# Nanobody variants against Q9YBD5

The site on the target protein, UniProt Q9YBD5, posed a problem of mixed chemistry. Its helices and loops placed acidic and basic side chains beside prolines and other nonpolar residues, so a binder had to cover the greasy surface without paying too much for stripping water from the charges.

Target sequence: MEGEGLLVRKIRSGVVIDHIPPGRAFTMLKALGLLPPRGYRWRIAVVINAESSKLGRKDILKIEGYKPRQRDLEVLGIIAPGATFNVIEDYKVVEKVKLKLPEESQGVLRCPNPTCITRKEREKAVSKMVLVSQDPPAYRCVYCGTTVMGDEIHDLISP

Starting nanobody (VHH): EVQLVESGGGVVQPGGSLRLSCAASGFWFSMQAMSWVRQAPGKGPEWVSSIYLNSGRTPYADSVKGRFTISRDNSKNTLYLQMNSLRPEDTALYYCAKDFFSIEKHDWSSQGTLVTVSS

A model of the two together, with the target as the first chain:
Amino acid sequence: MEGEGLLVRKIRSGVVIDHIPPGRAFTMLKALGLLPPRGYRWRIAVVINAESSKLGRKDILKIEGYKPRQRDLEVLGIIAPGATFNVIEDYKVVEKVKLKLPEESQGVLRCPNPTCITRKEREKAVSKMVLVSQDPPAYRCVYCGTTVMGDEIHDLISP
Amino acid sequence: EVQLVESGGGVVQPGGSLRLSCAASGFWFSMQAMSWVRQAPGKGPEWVSSIYLNSGRTPYADSVKGRFTISRDNSKNTLYLQMNSLRPEDTALYYCAKDFFSIEKHDWSSQGTLVTVSS
Repeated sequence: MEGEGLLVRKIRSGVVIDHIPPGRAFTMLKALGLLPPRGYRWRIAVVINAESSKLGRKDILKIEGYKPRQRDLEVLGIIAPGATFNVIEDYKVVEKVKLKLPEESQGVLRCPNPTCITRKEREKAVSKMVLVSQDPPAYRCVYCGTTVMGDEIHDLISP
Repeated sequence: EVQLVESGGGVVQPGGSLRLSCAASGFWFSMQAMSWVRQAPGKGPEWVSSIYLNSGRTPYADSVKGRFTISRDNSKNTLYLQMNSLRPEDTALYYCAKDFFSIEKHDWSSQGTLVTVSS
């Protein structure tokens, strides 16, 4: 039998992200703009290094009252593809989504090339990165052709 | 309020060294990628180096690679730039920044620190 009970009490409404690869919960909070001081208004529970039948170990993130934007799902999919995103209403899961690497990222992943047109604020060009590998995860800039992979991808998420 | 205060600039001869510091406050420094940017007189801003959060990489502009080293001390909320083998072309006002996305000056809230390399 998996688990004997919840590590953190159920939330009335908001979001629960389960099956997060261990070590990525704080990366998610930062990328969503939920770290202090800006994120201090939400009631947030973070479980680090819990047991997981699926992954061996996992992180769990619970954000009470949070209403996700489409950008938030893209960001989370970049950080933790395969994690389970749950929308909670009245203490019940009303929607469940398996996070995945987006095929394209527009305005979310930035290009690391300092001479890229998207790095020049006067040009108003919005970054566009396209997925070129699932495993390992890799994206390529459509403007300059720069490819990024692995943990560097997480460094490129726009705040 | 986010504050970034640069120091360590000065006048130095070609071939000399300087170490710049950037004292940061008002945000969770250890959870933030940081960059150095410089602006020479009459020129636009130029990205110098960044220190990434998740990958730990420290990319450098080609013009400074091998001579400059970016580092940080999270216990002191301080970013550093060690500049060796300085050249007259390195003369500029140096700024630190919370991120590496924009190289235009309009997002910087600091005064910078002036480095002058001359005989």

All structures and binding effects described here were computed, and none was measured. Residues were numbered sequentially along each chain, without an antibody numbering scheme. Each variant was built on the best design so far, called the baseline, and compared with it.

## 1. Ser102His

The Ser102His mutant looked like a step backward in the predictions. Neither the starting design nor this variant could be placed reliably on the target, so contacts could not explain why an imidazole ring fared worse than a small hydroxyl. Serine stayed.

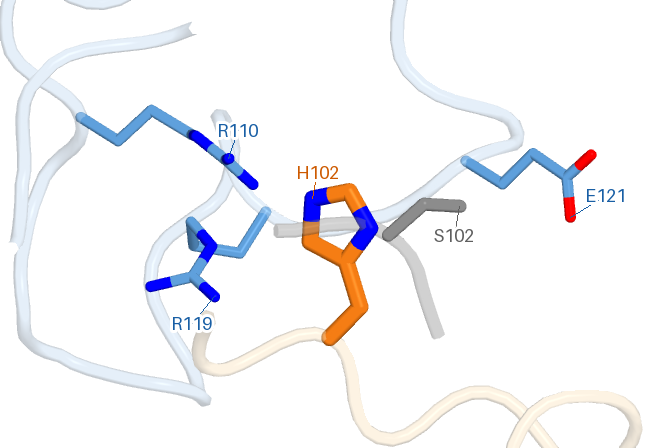
Ser102His, with the old side chain in gray, the new one in orange, and target Arg110, Arg119 and Glu121 in blue. In every panel, a dashed line is a polar contact in that particular model; some don't hold up in repeat predictions, and the text doesn't count them.

## 2. Pro59Phe

The Pro59Phe variant was predicted to engage the target less strongly than the baseline did. It exchanged a backbone-constraining proline for a bulky aromatic residue, but the binding geometry remained uncertain and offered no explanation. The change was dropped.

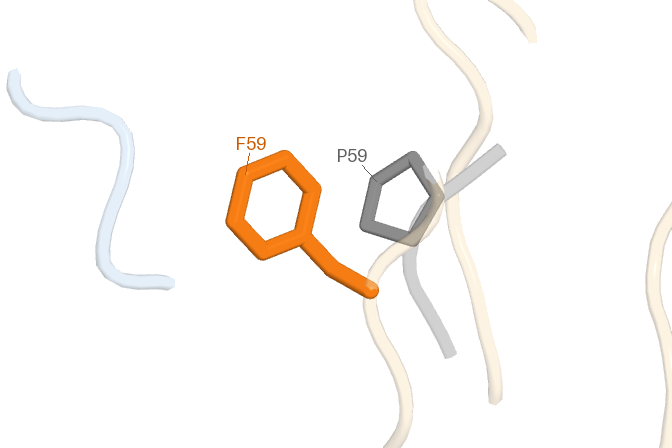
Pro59Phe, with no target residue near enough to be drawn.

## 3. Phe100Asp

The Phe100Asp variant was computed to be a worse binder than the baseline. Replacing a nonpolar ring with a carboxylate generally makes burial more costly, though without a dependable complex for either design, that reason was only a guess. Phenylalanine was retained.

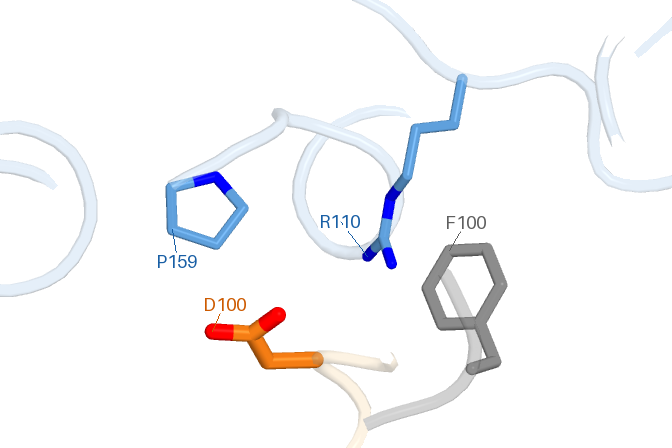
Phe100Asp, with the old binder laid onto the new pose beside target Arg110 and Pro159.

## 4. Pro59Met

After Pro59Met, predicted binding to the target improved greatly. The nanobody now took up a well-defined position, with its Met59 resting against target Pro112 in a loop.

Since phenylalanine had fared worse here, removing proline was probably not enough in itself. A flexible, unbranched nonpolar chain may have fitted against the target's proline ring in a way that a rigid aromatic could not. This variant became the baseline.

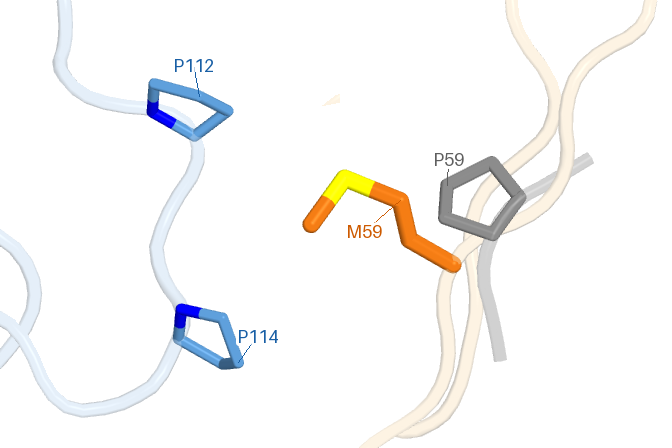
Pro59Met, shown with target Pro112 and Pro114.

## 5. Leu53Asn and Phe101Trp

With Leu53Asn and Phe101Trp in place, the modelled binder fell far short of the baseline. Previously, binder Leu53 had made a backbone hydrogen bond to target Asp155, and binder Phe101 had nestled among target Arg110, Cys111, Pro112, Arg119 and Leu156. Afterward, no reliable binding arrangement remained.

The larger indole may have overfilled the space around position 101, but its effect could not be separated from that of the asparagine. Neither change was kept.

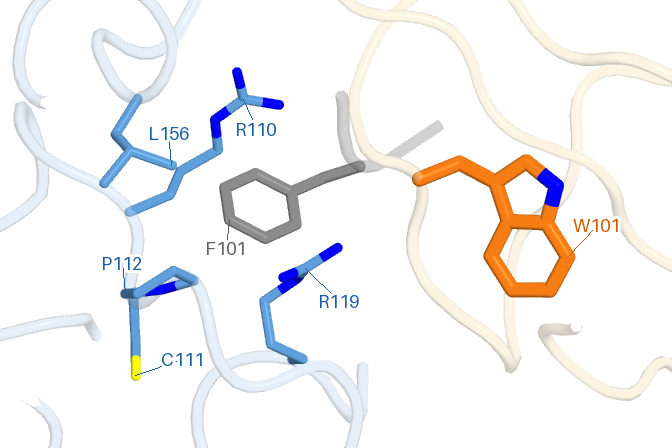
Phe101Trp, shown with target Arg110, Cys111, Pro112, Arg119 and Leu156.

## 6. Leu53His

As modelled, the Leu53His mutant looked like a setback. Binder His53 preserved the backbone hydrogen bond to target Asp155 and added side-chain hydrogen bonding and packing with it. Binder Met31 also reached target Thr27, while binder Gln32 and Asn54 gained hydrogen bonds to target Lys30 and Asp151, respectively.

However, binder Phe101 lost its packing against target Pro112 and Arg119. Accommodating the ring may have shifted the nanobody, trading buried surface for polar contacts that had to compete with water. The baseline stood.

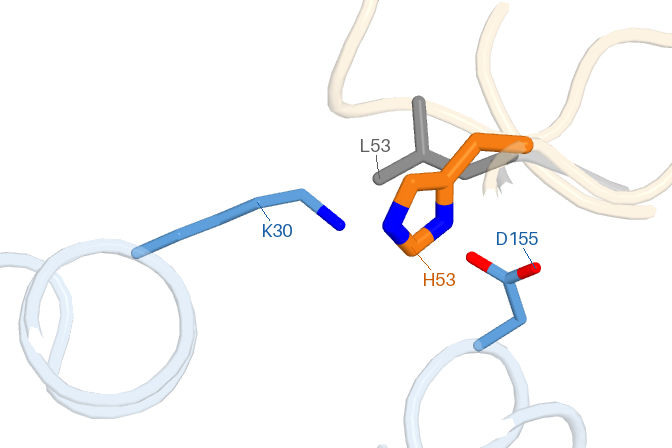
Leu53His, shown with target Lys30 and Asp155.

## 7. Met31Trp and Leu53Asn

The variant carrying Met31Trp and Leu53Asn was predicted to engage the target far less strongly than the baseline did. Binder Met31 had lain against target Phe26 and made a backbone hydrogen bond to target Lys30, while binder Leu53 had bonded to target Asp155. The new design could not be positioned with confidence.

Asn53 had also appeared in variant 5, which made it a suspect, but each time it came with a bulky tryptophan that could have been responsible. Both changes were discarded.

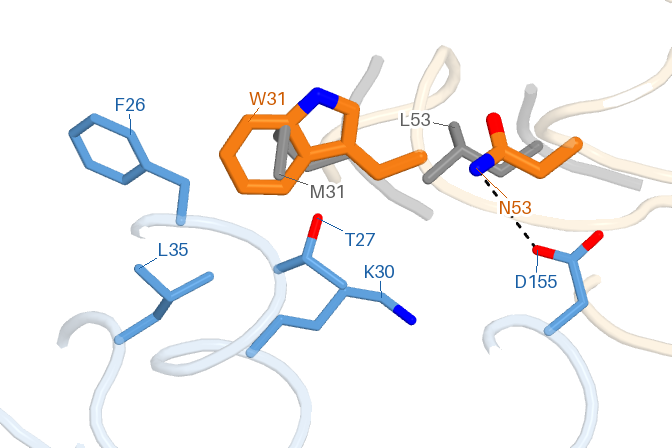
Met31Trp and Leu53Asn, shown with target Phe26, Thr27, Lys30, Leu35 and Asp155.

## 8. Leu53Ser and Ile103Trp

The variant with Leu53Ser and Ile103Trp was computed to be a better binder than the baseline. Binder Ser53 kept the backbone hydrogen bond to target Asp155 and also bonded to it through the hydroxyl. Binder Ile103 had packed against target Glu121, whereas Trp103 only grazed target Arg119.

Elsewhere, binder Met31 gained packing against target Thr27 and Lys30 while losing its backbone bond to the latter, and binder Phe100 gained a backbone hydrogen bond to target Arg119. Binder Asp99 lost its salt bridge to target Arg110, and binder Phe101 moved off target Pro112.

Histidine at position 53 had also bonded to target Asp155, so any advantage of serine may have lain in doing so with less bulk. Neither change was tested alone, and both entered the new baseline.

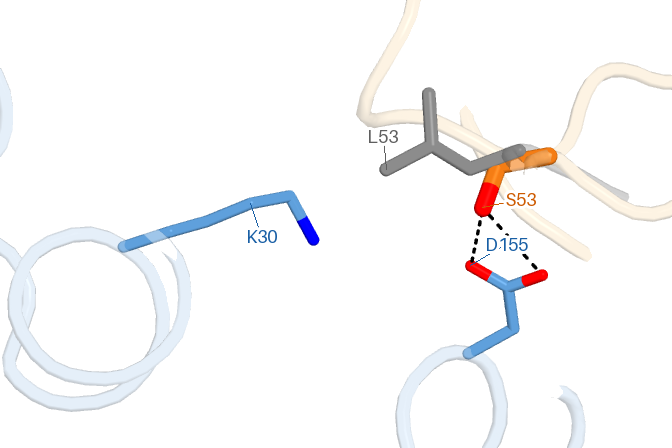
Leu53Ser, shown with target Lys30 and Asp155.

## 9. Gln32Trp

After Gln32Trp, predicted binding was about unchanged. Binder Gln32 had only brushed target Lys30, and tryptophan packed against it. The salt bridge from binder Asp99 to target Arg110 returned, and binder Trp103 reached target Glu121.

In exchange, binder Phe100 lost its backbone bond to target Arg119, and binder Phe101 lost its packing against target Arg110 and Leu156. Gains and losses plausibly cancelled, and the change was not carried forward.

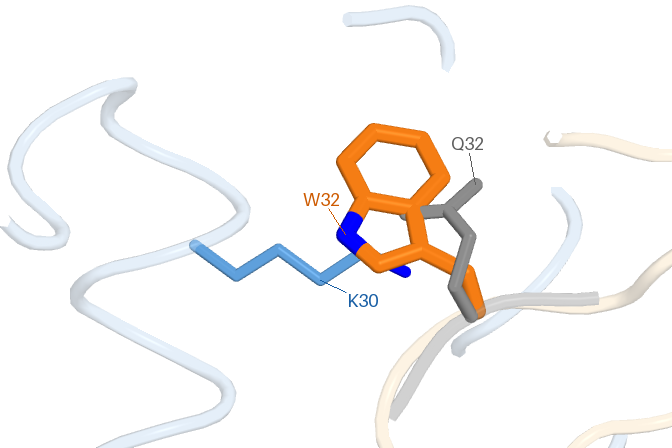
Gln32Trp, shown with target Lys30.

## 10. Phe101Glu

With Phe101Glu in place, the binder was predicted to underperform the baseline by a wide margin. The ring's packing against target Arg110, Arg119 and Leu156 gave way to a salt bridge with Arg110. Meanwhile, binder Glu104 lost its own salt bridges to those arginines, and new hydrogen bonds to target Lys30 and Asp151 did not compensate.

Arginine offers a flat face and an aliphatic stem as well as a charge. The phenyl ring probably exploited that surface, while the added glutamate may have competed with binder Glu104. Phenylalanine stayed.

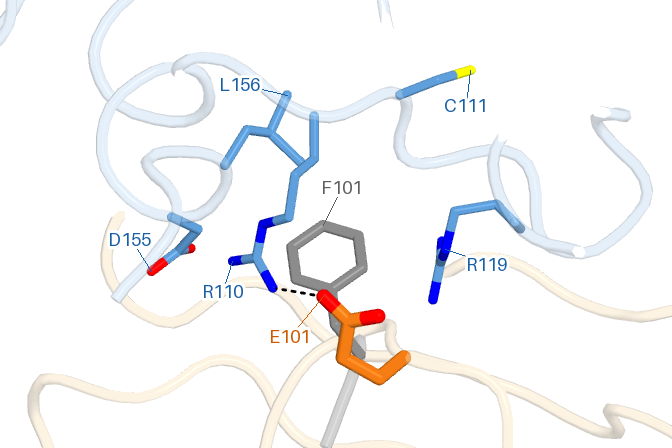
Phe101Glu, shown with target Arg110, Cys111, Arg119, Asp155 and Leu156.

## 11. Gln32Asp

The Gln32Asp mutant looked like an improvement in the predictions. Glutamine's glancing contact with target Lys30 became a salt bridge, with no contacts gained or lost elsewhere. Because tryptophan's packing on this lysine had brought no net benefit, a compact, complementary charge that left the rest of the interface undisturbed was the likely explanation. Asp32 joined the baseline.

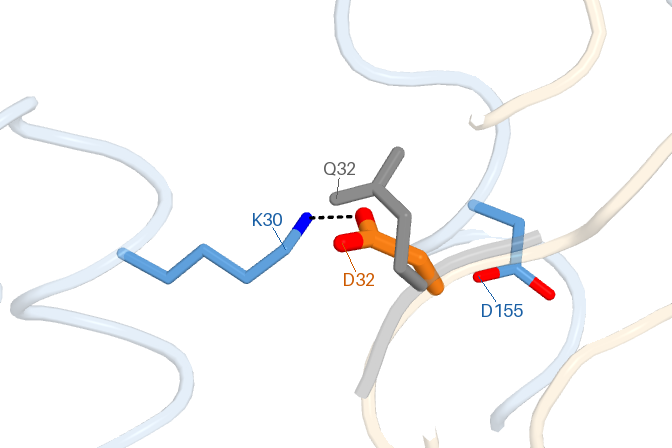
Gln32Asp, shown with target Lys30 and Asp155.

## 12. Lys105His

The Lys105His variant was predicted to engage the target about as strongly as the baseline did. Binder Lys105 had scarcely reached target Glu121, while histidine hydrogen-bonded to it and packed against it. Binder Arg57 gained a hydrogen bond to the backbone of target Thr147, but binder Lys98 came near the similarly charged target Arg38.

That repulsion, or the loss of a positive charge near a glutamate, may have offset the gains. Lysine was retained.

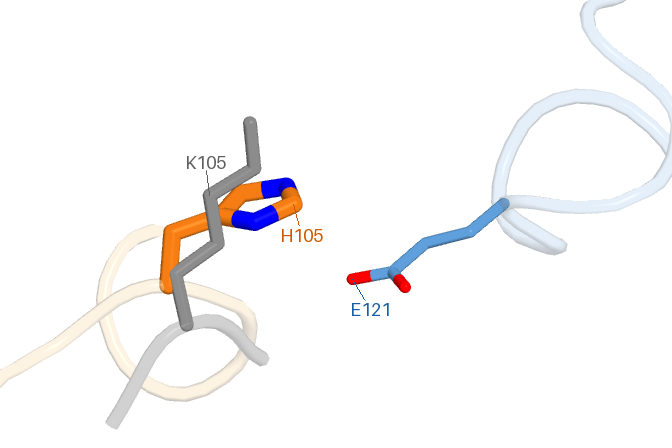
Lys105His, shown with target Glu121.

## 13. Ala33Lys

The Ala33Lys variant was computed to be a much worse binder than the baseline. Like alanine, lysine packed against target Asp155, but it formed no salt bridge there and brought its charge close to target Arg119. Binder Phe100 lost its packing against target Pro112 and Asp155, as did binder Asn54 against target Asp151.

Repulsion and crowding probably outweighed new contacts such as that of binder Met59 with target Pro114. The change was dropped.

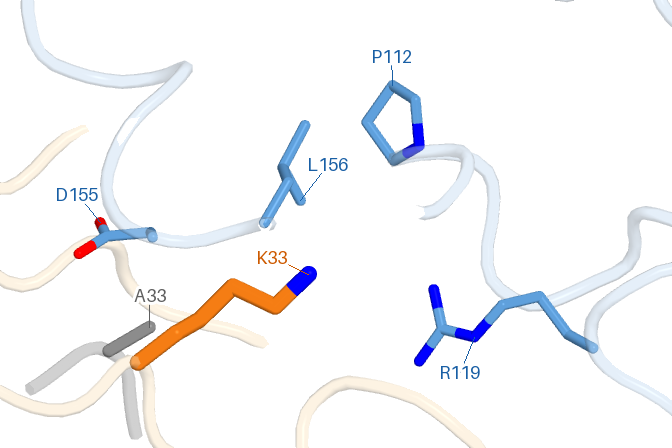
Ala33Lys, shown with target Pro112, Arg119, Asp155 and Leu156.

## 14. Arg57Tyr

After Arg57Tyr, predicted binding was sharply reduced. Binder Arg57 had formed a salt bridge with target Glu152, which neutral tyrosine could not reproduce, and the variant had no trustworthy placement on the target. The charge pair may therefore have helped orient the nanobody. Arginine stayed.

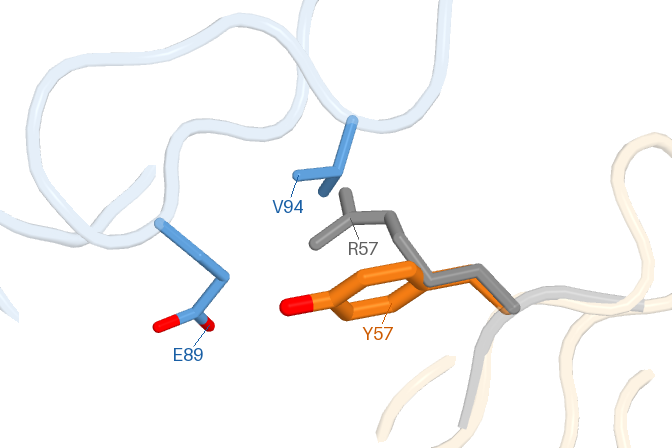
Arg57Tyr, with the old binder laid onto the new pose beside target Glu89 and Val94.

## The best design and what the predictions favored

Variant 11 was the best overall, carrying Gln32Asp, Leu53Ser, Pro59Met and Ile103Trp. It was predicted to bind far better than the start, with a confidently modelled interface.

Final nanobody: EVQLVESGGGVVQPGGSLRLSCAASGFWFSMDAMSWVRQAPGKGPEWVSSIYSNSGRTMYADSVKGRFTISRDNSKNTLYLQMNSLRPEDTALYYCAKDFFSWEKHDWSSQGTLVTVSS

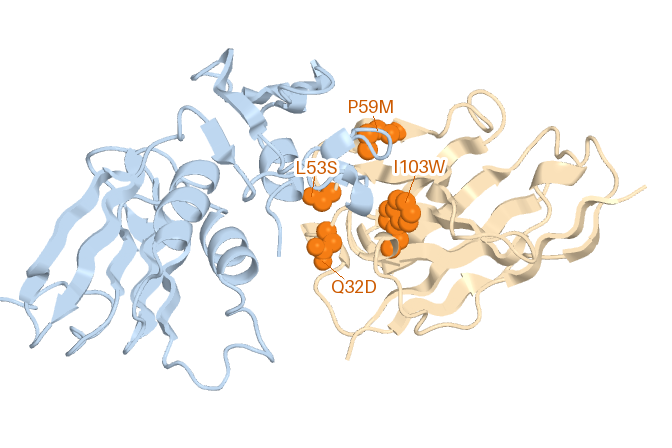
The whole final complex, with the target in pale blue, the binder in pale orange, and side chains that differ from the start as orange spheres.

The predictions favored a nonpolar center. Binder Phe100 and Phe101 together covered target Arg110, Pro112, Arg119, Asp155 and Leu156, while the binder's flexible Met59 and aromatic Trp47 met target Pro112 and Pro114, respectively. Binder Trp28 and Met31 covered another patch around target Leu35.

Around this packing, they favored matched charges: binder Asp32 with target Lys30, binder Arg57 with target Glu152, and binder Glu104 with target Arg110 and Arg119. Small binder residues, Ala33 and Ser53, appeared to suit target Asp155, although serine's contribution was never isolated.

On the binder, the predictions disfavored acids at 100 or 101, lysine at 33, tyrosine at 57, phenylalanine at 59, and histidine at 53 or 102. Extra contacts were no guarantee of better predicted binding, especially when they came at the expense of the central phenylalanines' packing or an established salt bridge.